# Fitting a nanobody to a STAS domain

A phenylalanine sits in a loop beside a largely hydrophobic patch of helices on our target, a STAS domain-containing protein from Pseudomonadota. We follow a nanobody as it is mutated against this site. All structures and effects here come from computation, not from experiment.

Target: MSQMTVEDANTWHLSGELTFATVSALFAELHQRAQQTWPQTIDLRDVTHTDSAGLALLIELRRQTQNSPLVFRNLPTQMMTLANVHSVQALLI

Starting nanobody: QVQLVESGGGLVQAGGSLRLSCAASGSTKSYLLVGWYRQAPGKQRELVAAIMSYRFTNYADSVKGRFTLSRDNAKNTVYLQMNSLKPEDTAVYYCNVLSNGQYWGQGTQVTVSS

Co-folded model of the target and the binder:
């Protein structure tokens, strides 16, 4: 399961799994909310599992916000390992 | 809305090859993944291969080294080259686009005879 919550005007919080099973619904929810405005920060403190689909989610969100890039906080160690394997860690920092 | 048109399925002998095509049309402001799933009778739909929004590709372990996913951005088309086909590859293959929703093609039958 995955969830998105709004912590405040500038920060959204993702929790649970960011995997092939979950990112489709999460991406749709994020996109629907971003119709008003994107936050400055997405906090990943409570993400428990991830795979390459979760990595792809973050990369795409950064691409969509390149004029004012999203800041990702508390990236899971597993996510950074995947980013290194695919040589895309620069796209997250 | 995104519309997906699949082609390239059919009947082939074991050890043979097929190339599936998926042409996408409609509004795709951004996407998370484009790829192929398959579903054999009595089984769950499973991921075969996907290109993520940026530039990396995942394959199911059962098809690594035999299947190759590629993309022609100018034609907005994704291809699945399937080599060294086995009877276990028999399934309906579905094109999938993930963006602000999940979109599926109608499916194309691939049958591999022994």
């Amino acid at each position: 399961m995955s969830q998105m919550t709004v912590e405040d005007a500038n920060t959204w919080h993702l929790s649970g799994e960011l995997t092939f099973a979950t990112v489709s619904a999460l991406f749709a929810e994020l996109h629907q909310r971003a119709q008003q405005t994107w936050p400055q920060t997405i906090d990943l403190r409570d993400v428990t599992h991830t795979d390459s689909a979760g990595l792809a989610l973050l990369i795409e969100l950064r691409r969509q916000t390149q004029n004012s890039p999203l800041v990702f906080r508390n990236l899971p160690t597993q996510m950074m390992t995947l980013a290194n394997v695919h040589s895309v860690q620069a796209l997250l920092i | 809305q995104v519309q997906l048109v699949e082609s390239g399925g059919g009947l082939v002998q074991a050890g043979g090859s097929l190339r599936l095509s998926c042409a996408a049309s409609g509004s795709t402001k951004s996407y998370l993944l484009v790829g192929w799933y398959r579903q054999a009778p009595g089984k769950q739909r499973e991921l075969v291969a996907a290109i993520m929004s940026y530039r990396f590709t995942n394959y199911a372990d059962s098809v690594k080294g035999r299947f190759t996913l590629s993309r022609d951005n100018a034609k907005n088309t994704v291809y699945l080259q399937m080599n060294s086909l086995k009877p276990e590859d028999t399934a309906v293959y579905y094109c999938n686009v993930l963006s602000n929703g999940q979109y599926w093609g109608q499916g194309t039958q691939v049958t591999v005879s022994s």

Residues are numbered sequentially along each chain, not by an antibody scheme. Mutations are always in the binder, and each mutant is made from and compared with the template, the best design so far.

## The helical face and its neighboring loop

How do K29P, L33I and S53K affect the predicted favorability of binding? It goes down. In the template, binder Leu33 rests against the target's loop phenylalanine, Phe20, and binder Ser53 hydrogen-bonds to target Glu60, while Lys29 has no stable partner. Lysine might seem a natural match for glutamate, but the mutant cannot be placed reliably, so its contacts offer no explanation.

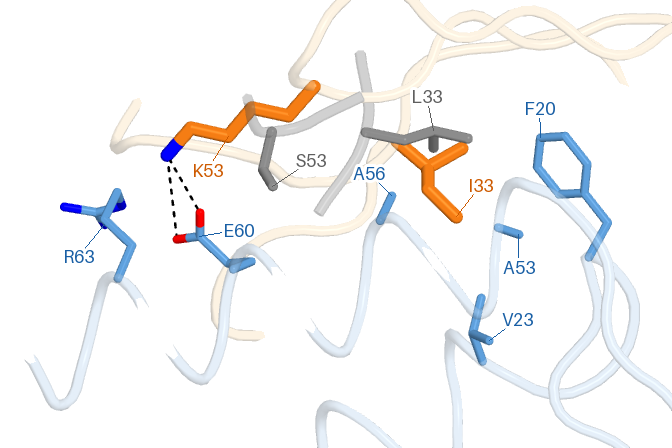
S53K and L33I near target Phe20 and Glu60, with old side chains in gray, new ones in orange and target residues in blue. The close-ups each come from a single predicted structure, whose polar contacts are dashed; the text goes by what most predictions agree on, which may be fewer bonds.

Are L32T and F56I likely to harm binding? Yes, they probably do. Binder Leu32 in CDR1 covers target Val23, Phe27, Ala56 and Leu57, and Phe56 in CDR2 meets target Leu55, Ala56 and His86. Smaller, β-branched replacements may cover these surfaces poorly, though the mutant's position is too uncertain to tell.

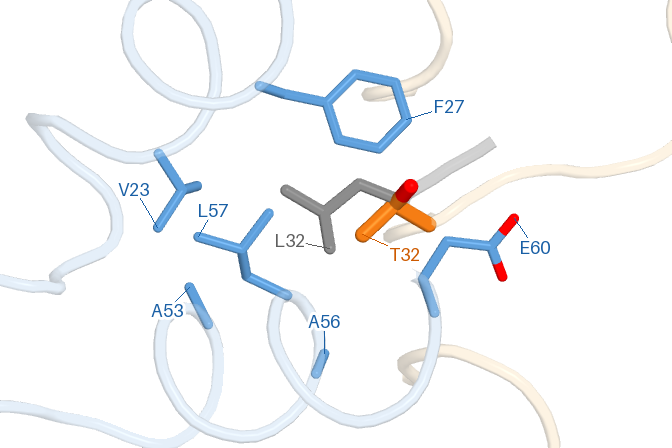
L32T beside target Val23, Phe27, Ala56 and Leu57.

Should M52K, S53R and L98Y be avoided? Together, yes: predicted binding drops sharply, again without a dependable pose. Binder Met52 lies on target Phe20 and Ala56, an awkward place for a charge. The mutant also replaces Ser53, the partner of target Glu60, and Leu98, which touches target Val23 and Ser24.

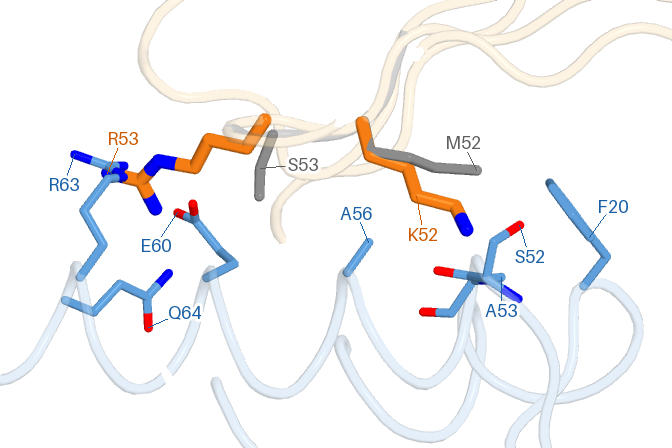
M52K and S53R, laid onto the template's pose, near target Phe20, Ala56 and Glu60.

What do L32F and N100K do to predicted binding? They improve it, and this mutant becomes the template. Binder Phe32 keeps the leucine's partners and also reaches target Glu60, suggesting that the larger ring fills the patch better. Asn100 in CDR3 only grazed target Phe27, Ala28 and His31, and Lys100 has no lasting contact here. Binder Tyr37 also gains a hydrogen bond to target Ser24, and binder Ala50 meets Phe20.

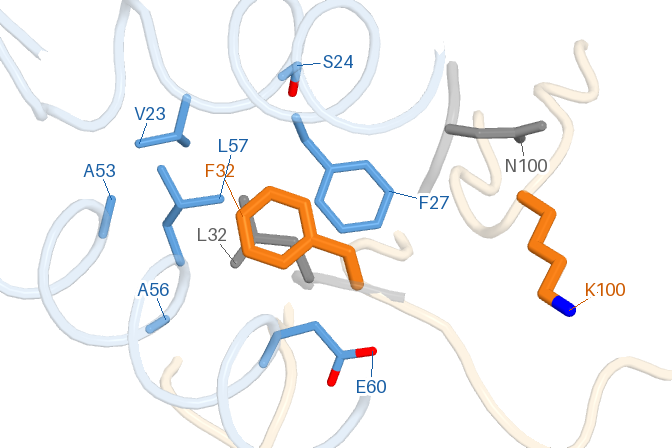
L32F and N100K, with target Val23, Phe27, Leu57 and Glu60.

## CDR2 and the surface around Phe20

Are M52F, S53A and N58G likely to be harmful? No, they are predicted to help greatly, and all are carried forward. Binder Phe52 adds target Val23 to the methionine's contacts with Phe20, Ala53 and Ala56. Binder Ala53 exchanges the Glu60 hydrogen bond for contact with target Ala56, while Gly58 gives up the bond to target Ser52 and merely brushes Phe20. Better hydrophobic fit may outweigh the lost bonds, but the credit belongs to the set.

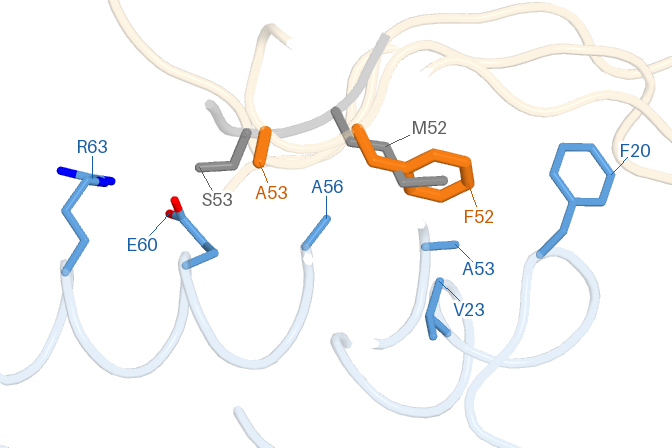
M52F and S53A among target Phe20, Val23, Ala56 and Glu60.

Should we avoid F56L, Y59F and L98Q? No, they boost predicted binding and join the template. Binder Gln98 stays against target Ser24 and Phe27, and its amide now hydrogen-bonds to both the side chain and backbone of Ser24. Binder Leu56 keeps target Leu55, Ala56 and His86 but releases Ser52 and Ile59. Nearby Tyr54 picks up target Ile59 and Val88, perhaps using the freed room. Binder position 59 only skims Phe20, before and after.

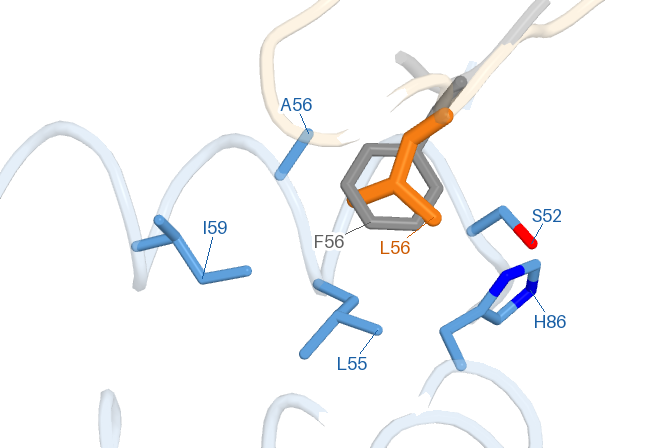
F56L beside target Leu55, Ala56, Ile59 and His86.

How does predicted binding respond to A50M, Y54L and G58S? It falls steeply. Binder Tyr54 spans target Ile59, Val88 and Leu91, whereas Leu54 leaves that hydrophobic cluster for Arg63. Binder Met50 adds target Val23 to its Phe20 contact, and Ser58 settles against target Phe20 and Ala53. Yet Phe32 loses target Val23 and Ala56, so the added bulk may be unseating the binder.

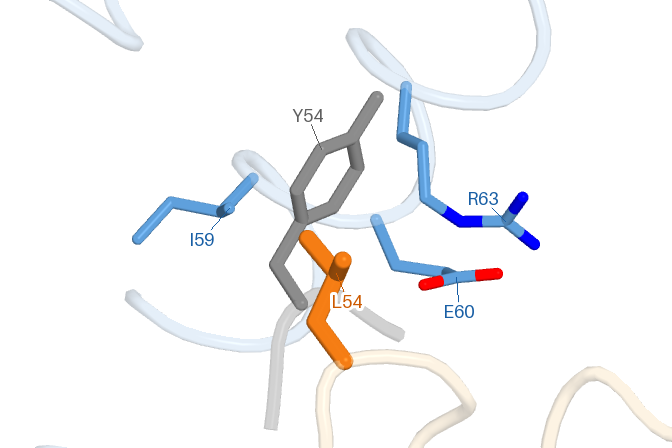
Y54L, with the template laid onto the new pose, near target Ile59, Glu60 and Arg63.

Are Y54F and G58L likely to hurt binding? Yes, probably severely. Binder Phe54 touches target Ala56 and Ile59 but misses Val88 and Leu91. Leu58 presses against target Phe20, Ser52 and Ala53, while binder Leu56 loses target Leu55 and Ala56. The missing hydroxyl, the new bulk or both could be responsible.

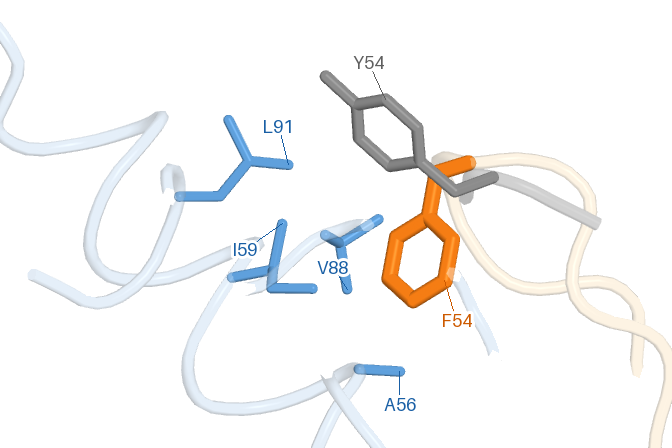
Y54F with target Ala56, Ile59, Val88 and Leu91.

## Ser24 and the hydrophobic center

Should G58L and Q98I be avoided? As a pair, yes: predicted binding is far weaker. Binder Ile98 still meets target Phe27 but cannot hydrogen-bond to Ser24 as glutamine does. Leu58 leans on target Phe20, and the hydrogen bond from binder Ser30 to target Arg63 disappears. G58L has now accompanied large losses with different partners, which casts suspicion on it without isolating it.

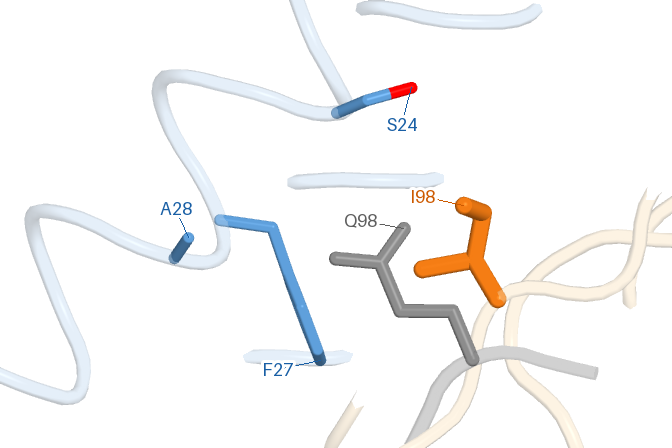
Q98I beside target Ser24, Phe27 and Ala28.

How do Y31H and F52M affect the computed favorability of binding? It goes down. Binder Met52 retains target Ala53 and Ala56 but loses the ring's contacts with Phe20 and Val23. Binder position 31 hardly meets Glu60 in either form, so the lost ring is the likelier cause. A new hydrogen bond from the backbone of binder Thr57 to target Ser52 does not make up the difference.

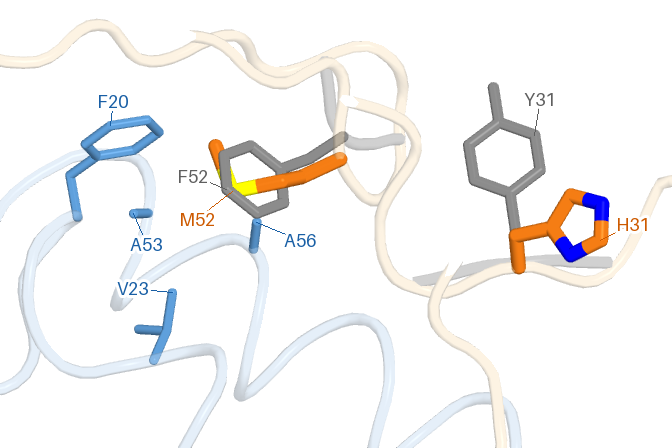
F52M and Y31H, with target Phe20, Val23, Ala53 and Ala56.

Are F52W and L56F likely to be harmful? Yes, the predicted damage is large. Binder Trp52 has the same partners as phenylalanine, and Phe56 adds target Ile59 to those of leucine. The losses lie next door: binder Ala50 leaves Phe20, and Tyr54 leaves target Val88 and Leu91. Larger rings may crowd their neighbors out of place.

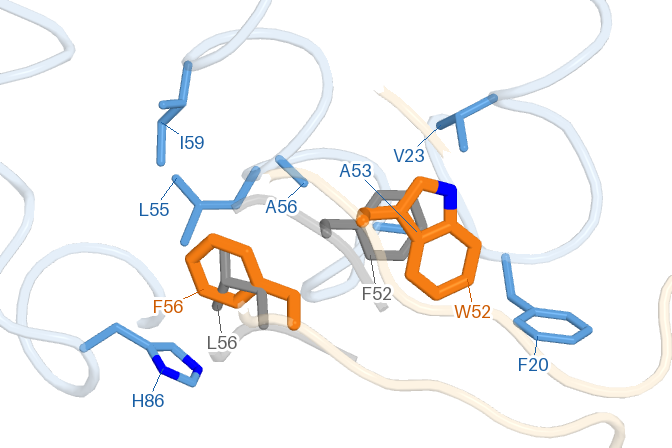
L56F and F52W among target Phe20, Val23, Leu55, Ile59 and His86.

Should G58D, Q98H and K100T be avoided? Together, yes, since modelled binding drops. Binder Asp58 hydrogen-bonds to target Ser52. His98 meets Phe20 and still bonds to target Ser24, though no longer to its backbone. Thr100 touches target Phe27 and Ala28, whereas the template's lysine rests on His31. The binder shifts, parting Phe52 from Phe20 and breaking the bonds of Ser30 and Tyr37, which may cost more than the new contacts provide.

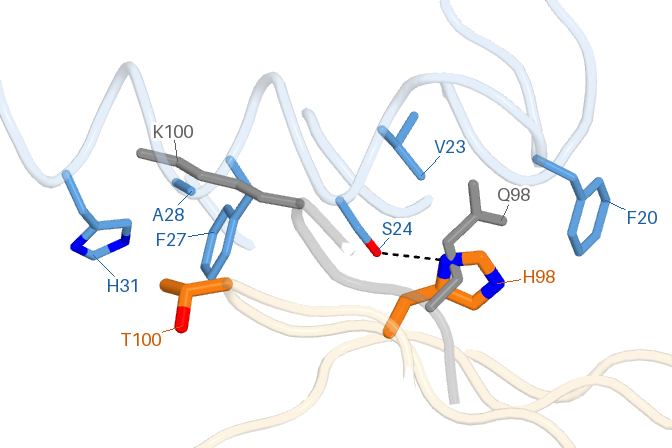
Q98H and K100T, with the template laid onto the new pose, near target Phe20, Ser24, Phe27 and His31.

## The flanks near Leu91 and Arg63

What happens to predicted binding with Y54D, L56M and K100W? It declines sharply. Binder Asp54, short and charged, is poorly suited to target Ile59, Val88 and Leu91, and touches only Ala56. Binder Met56 keeps target Leu55 and His86 but trades Ala56 for Ser52. Trp100 simply takes over the contact with target His31, so the CDR2 mutations look more responsible.

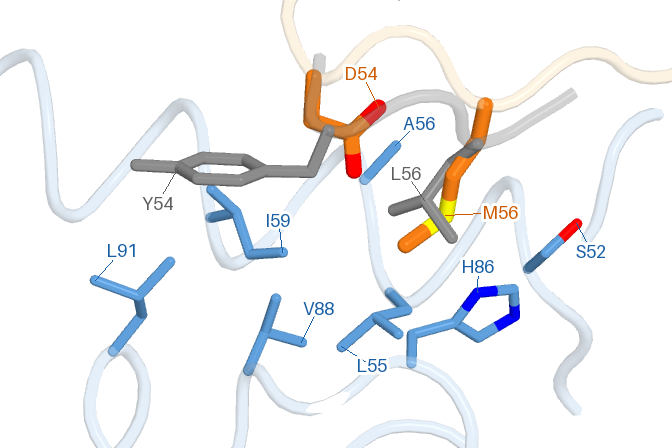
L56M and Y54D near target Leu55, Ile59, His86, Val88 and Leu91.

Are S30N and Y31F likely to harm binding? No, they are probably neutral, and the template stays as it is. Binder Asn30 preserves serine's hydrogen bonding to target Arg63 and adds a bond through its own backbone. Phe31 remains marginal, glancing off target Glu60 and Arg63. Extra polar contact may be worth little where water competes for it.

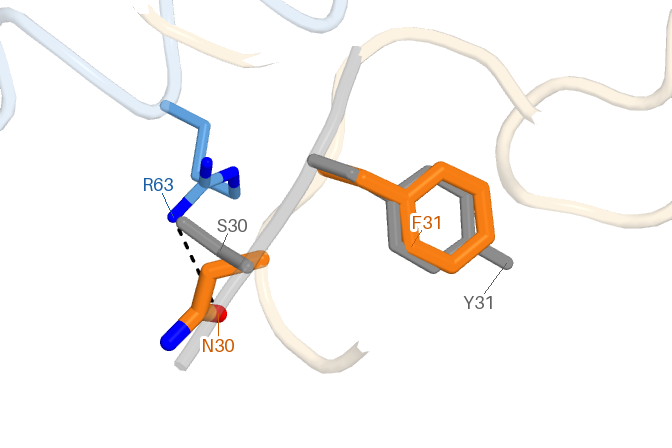
S30N and Y31F beside target Arg63.

## Phe27 and its surroundings

Should F32L, L56N and F59H be avoided? In combination, yes: predicted binding plunges. Binder Leu32 holds target Phe27, Leu57 and Glu60 but loses Val23 and Ala56. Binder Asn56 abandons target Leu55, Ala56 and His86 to hydrogen-bond with Ser52, while His59 stays as remote from Phe20 as before. The new bonds seem a poor exchange for hydrophobic cover.

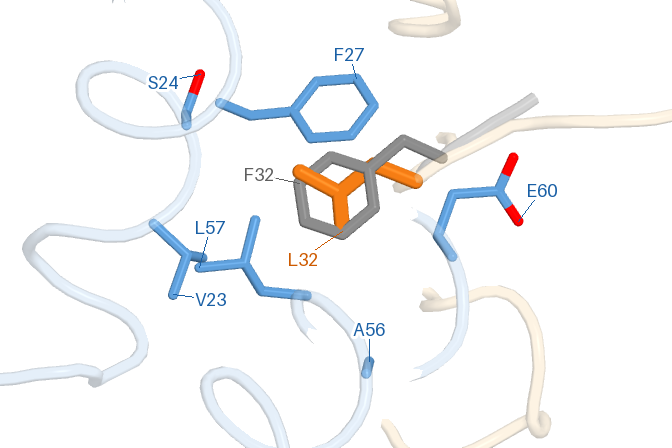
F32L among target Val23, Phe27, Ala56, Leu57 and Glu60.

How do F32L and A50L affect the predicted favorability of binding? It goes down a long way. The mutant removes the binder's ring from the patch around target Phe27 and enlarges the alanine that sits against Phe20. A gap in one place and crowding in another are plausible, but no trustworthy pose emerges to show either.

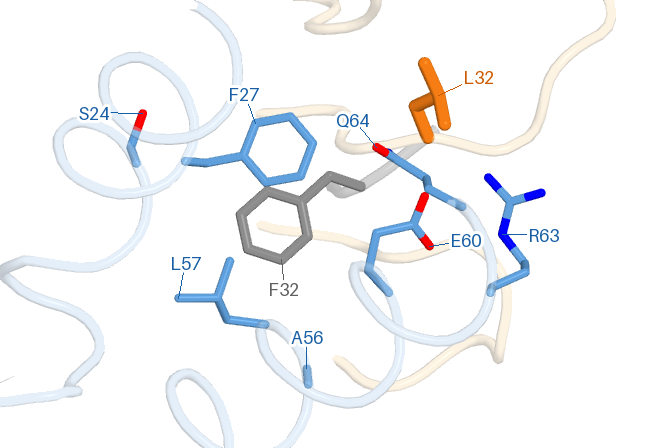
F32L with target Phe27, Ala56, Leu57 and Glu60.

Are S30Y, L33R and Q98F likely to be detrimental? Yes, binding is expected to weaken. Binder Tyr30 lies against target Arg63 without serine's hydrogen bond. Arg33 bonds to target Ser24, which the leucine scarcely reached, but Phe98 keeps only Phe27, and binder Tyr37 loses Ser24 too. Phe52 also slips off target Phe20 and Val23. The arginine apparently cannot compensate for all this.

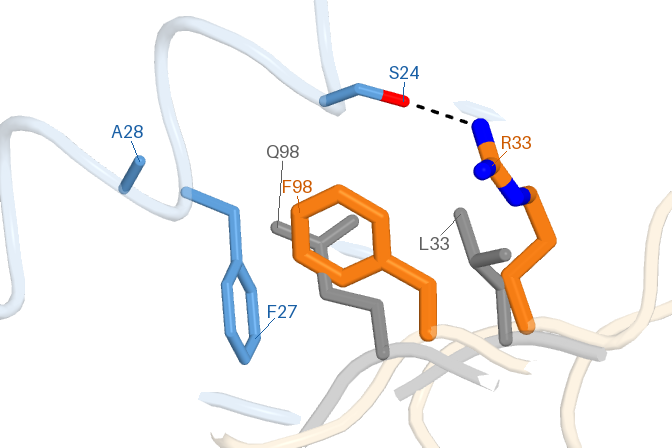
Q98F and L33R near target Ser24, Phe27 and Ala28.

Should Y31H, Q98V and K100Q be avoided? As a set, yes, because predicted binding drops. Binder Val98 touches target Phe27 but has no polar group to offer Ser24. Gln100 loses the lysine's contact with target His31, and binder His31 remains at the fringe of Glu60. The missing Ser24 bonds are a plausible cause, consistent with the isoleucine and phenylalanine mutants at position 98.

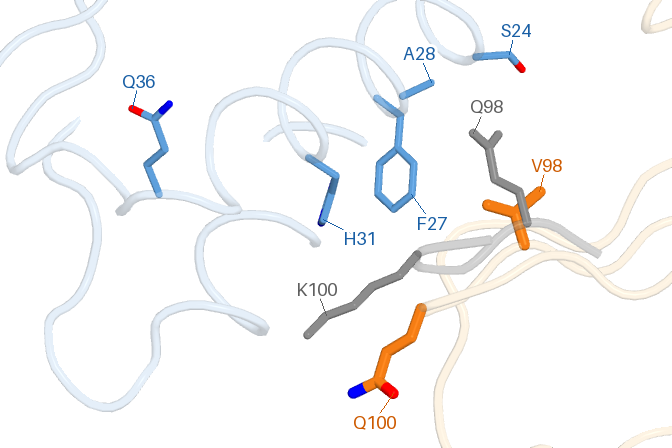
Q98V and K100Q near target Ser24, Phe27 and His31.

## The interface as a whole

The best design is the template carrying L32F, M52F, S53A, F56L, N58G, Y59F, L98Q and N100K. It is predicted to bind far better than the starting nanobody, with a confidently modelled interface.

Final nanobody: QVQLVESGGGLVQAGGSLRLSCAASGSTKSYFLVGWYRQAPGKQRELVAAIFAYRLTGFADSVKGRFTLSRDNAKNTVYLQMNSLKPEDTAVYYCNVQSKGQYWGQGTQVTVSS

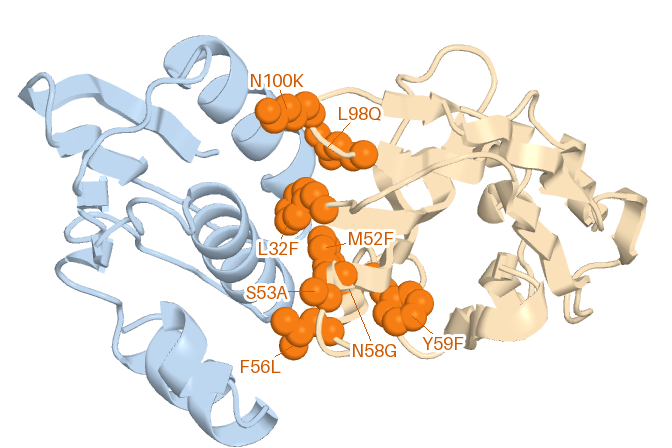
The final complex, with the target in pale blue, the binder in pale orange and side chains that differ from the start as orange spheres.

Because mutations always come in groups, preferences at single positions are inferences. The predictions favor a hydrophobic center built on binder Phe32, over target Val23, Phe27, Ala56 and Leu57, and binder Phe52, over target Phe20, Val23, Ala53 and Ala56. Beside them, they favor tyrosine at binder position 54 to reach target Ile59, Val88 and Leu91, and leucine at 56 against target Leu55 and His86. Near Phe20, which binder Leu47 also touches, they favor small residues: alanine at 50 and glycine at 58.

The favored polar contacts are binder Gln98 and Tyr37 bonding to target Ser24, and serine or asparagine at 30 bonding to target Arg63. Binder Lys100 rests on target His31, though its contribution is unclear.

The predictions argue against charge at binder positions 52 to 54, extra bulk at 50 or 58, tryptophan at 52 paired with phenylalanine at 56, and nonpolar replacements for Gln98. Above all, they favor keeping the hydrophobic center seated over adding contacts that displace it.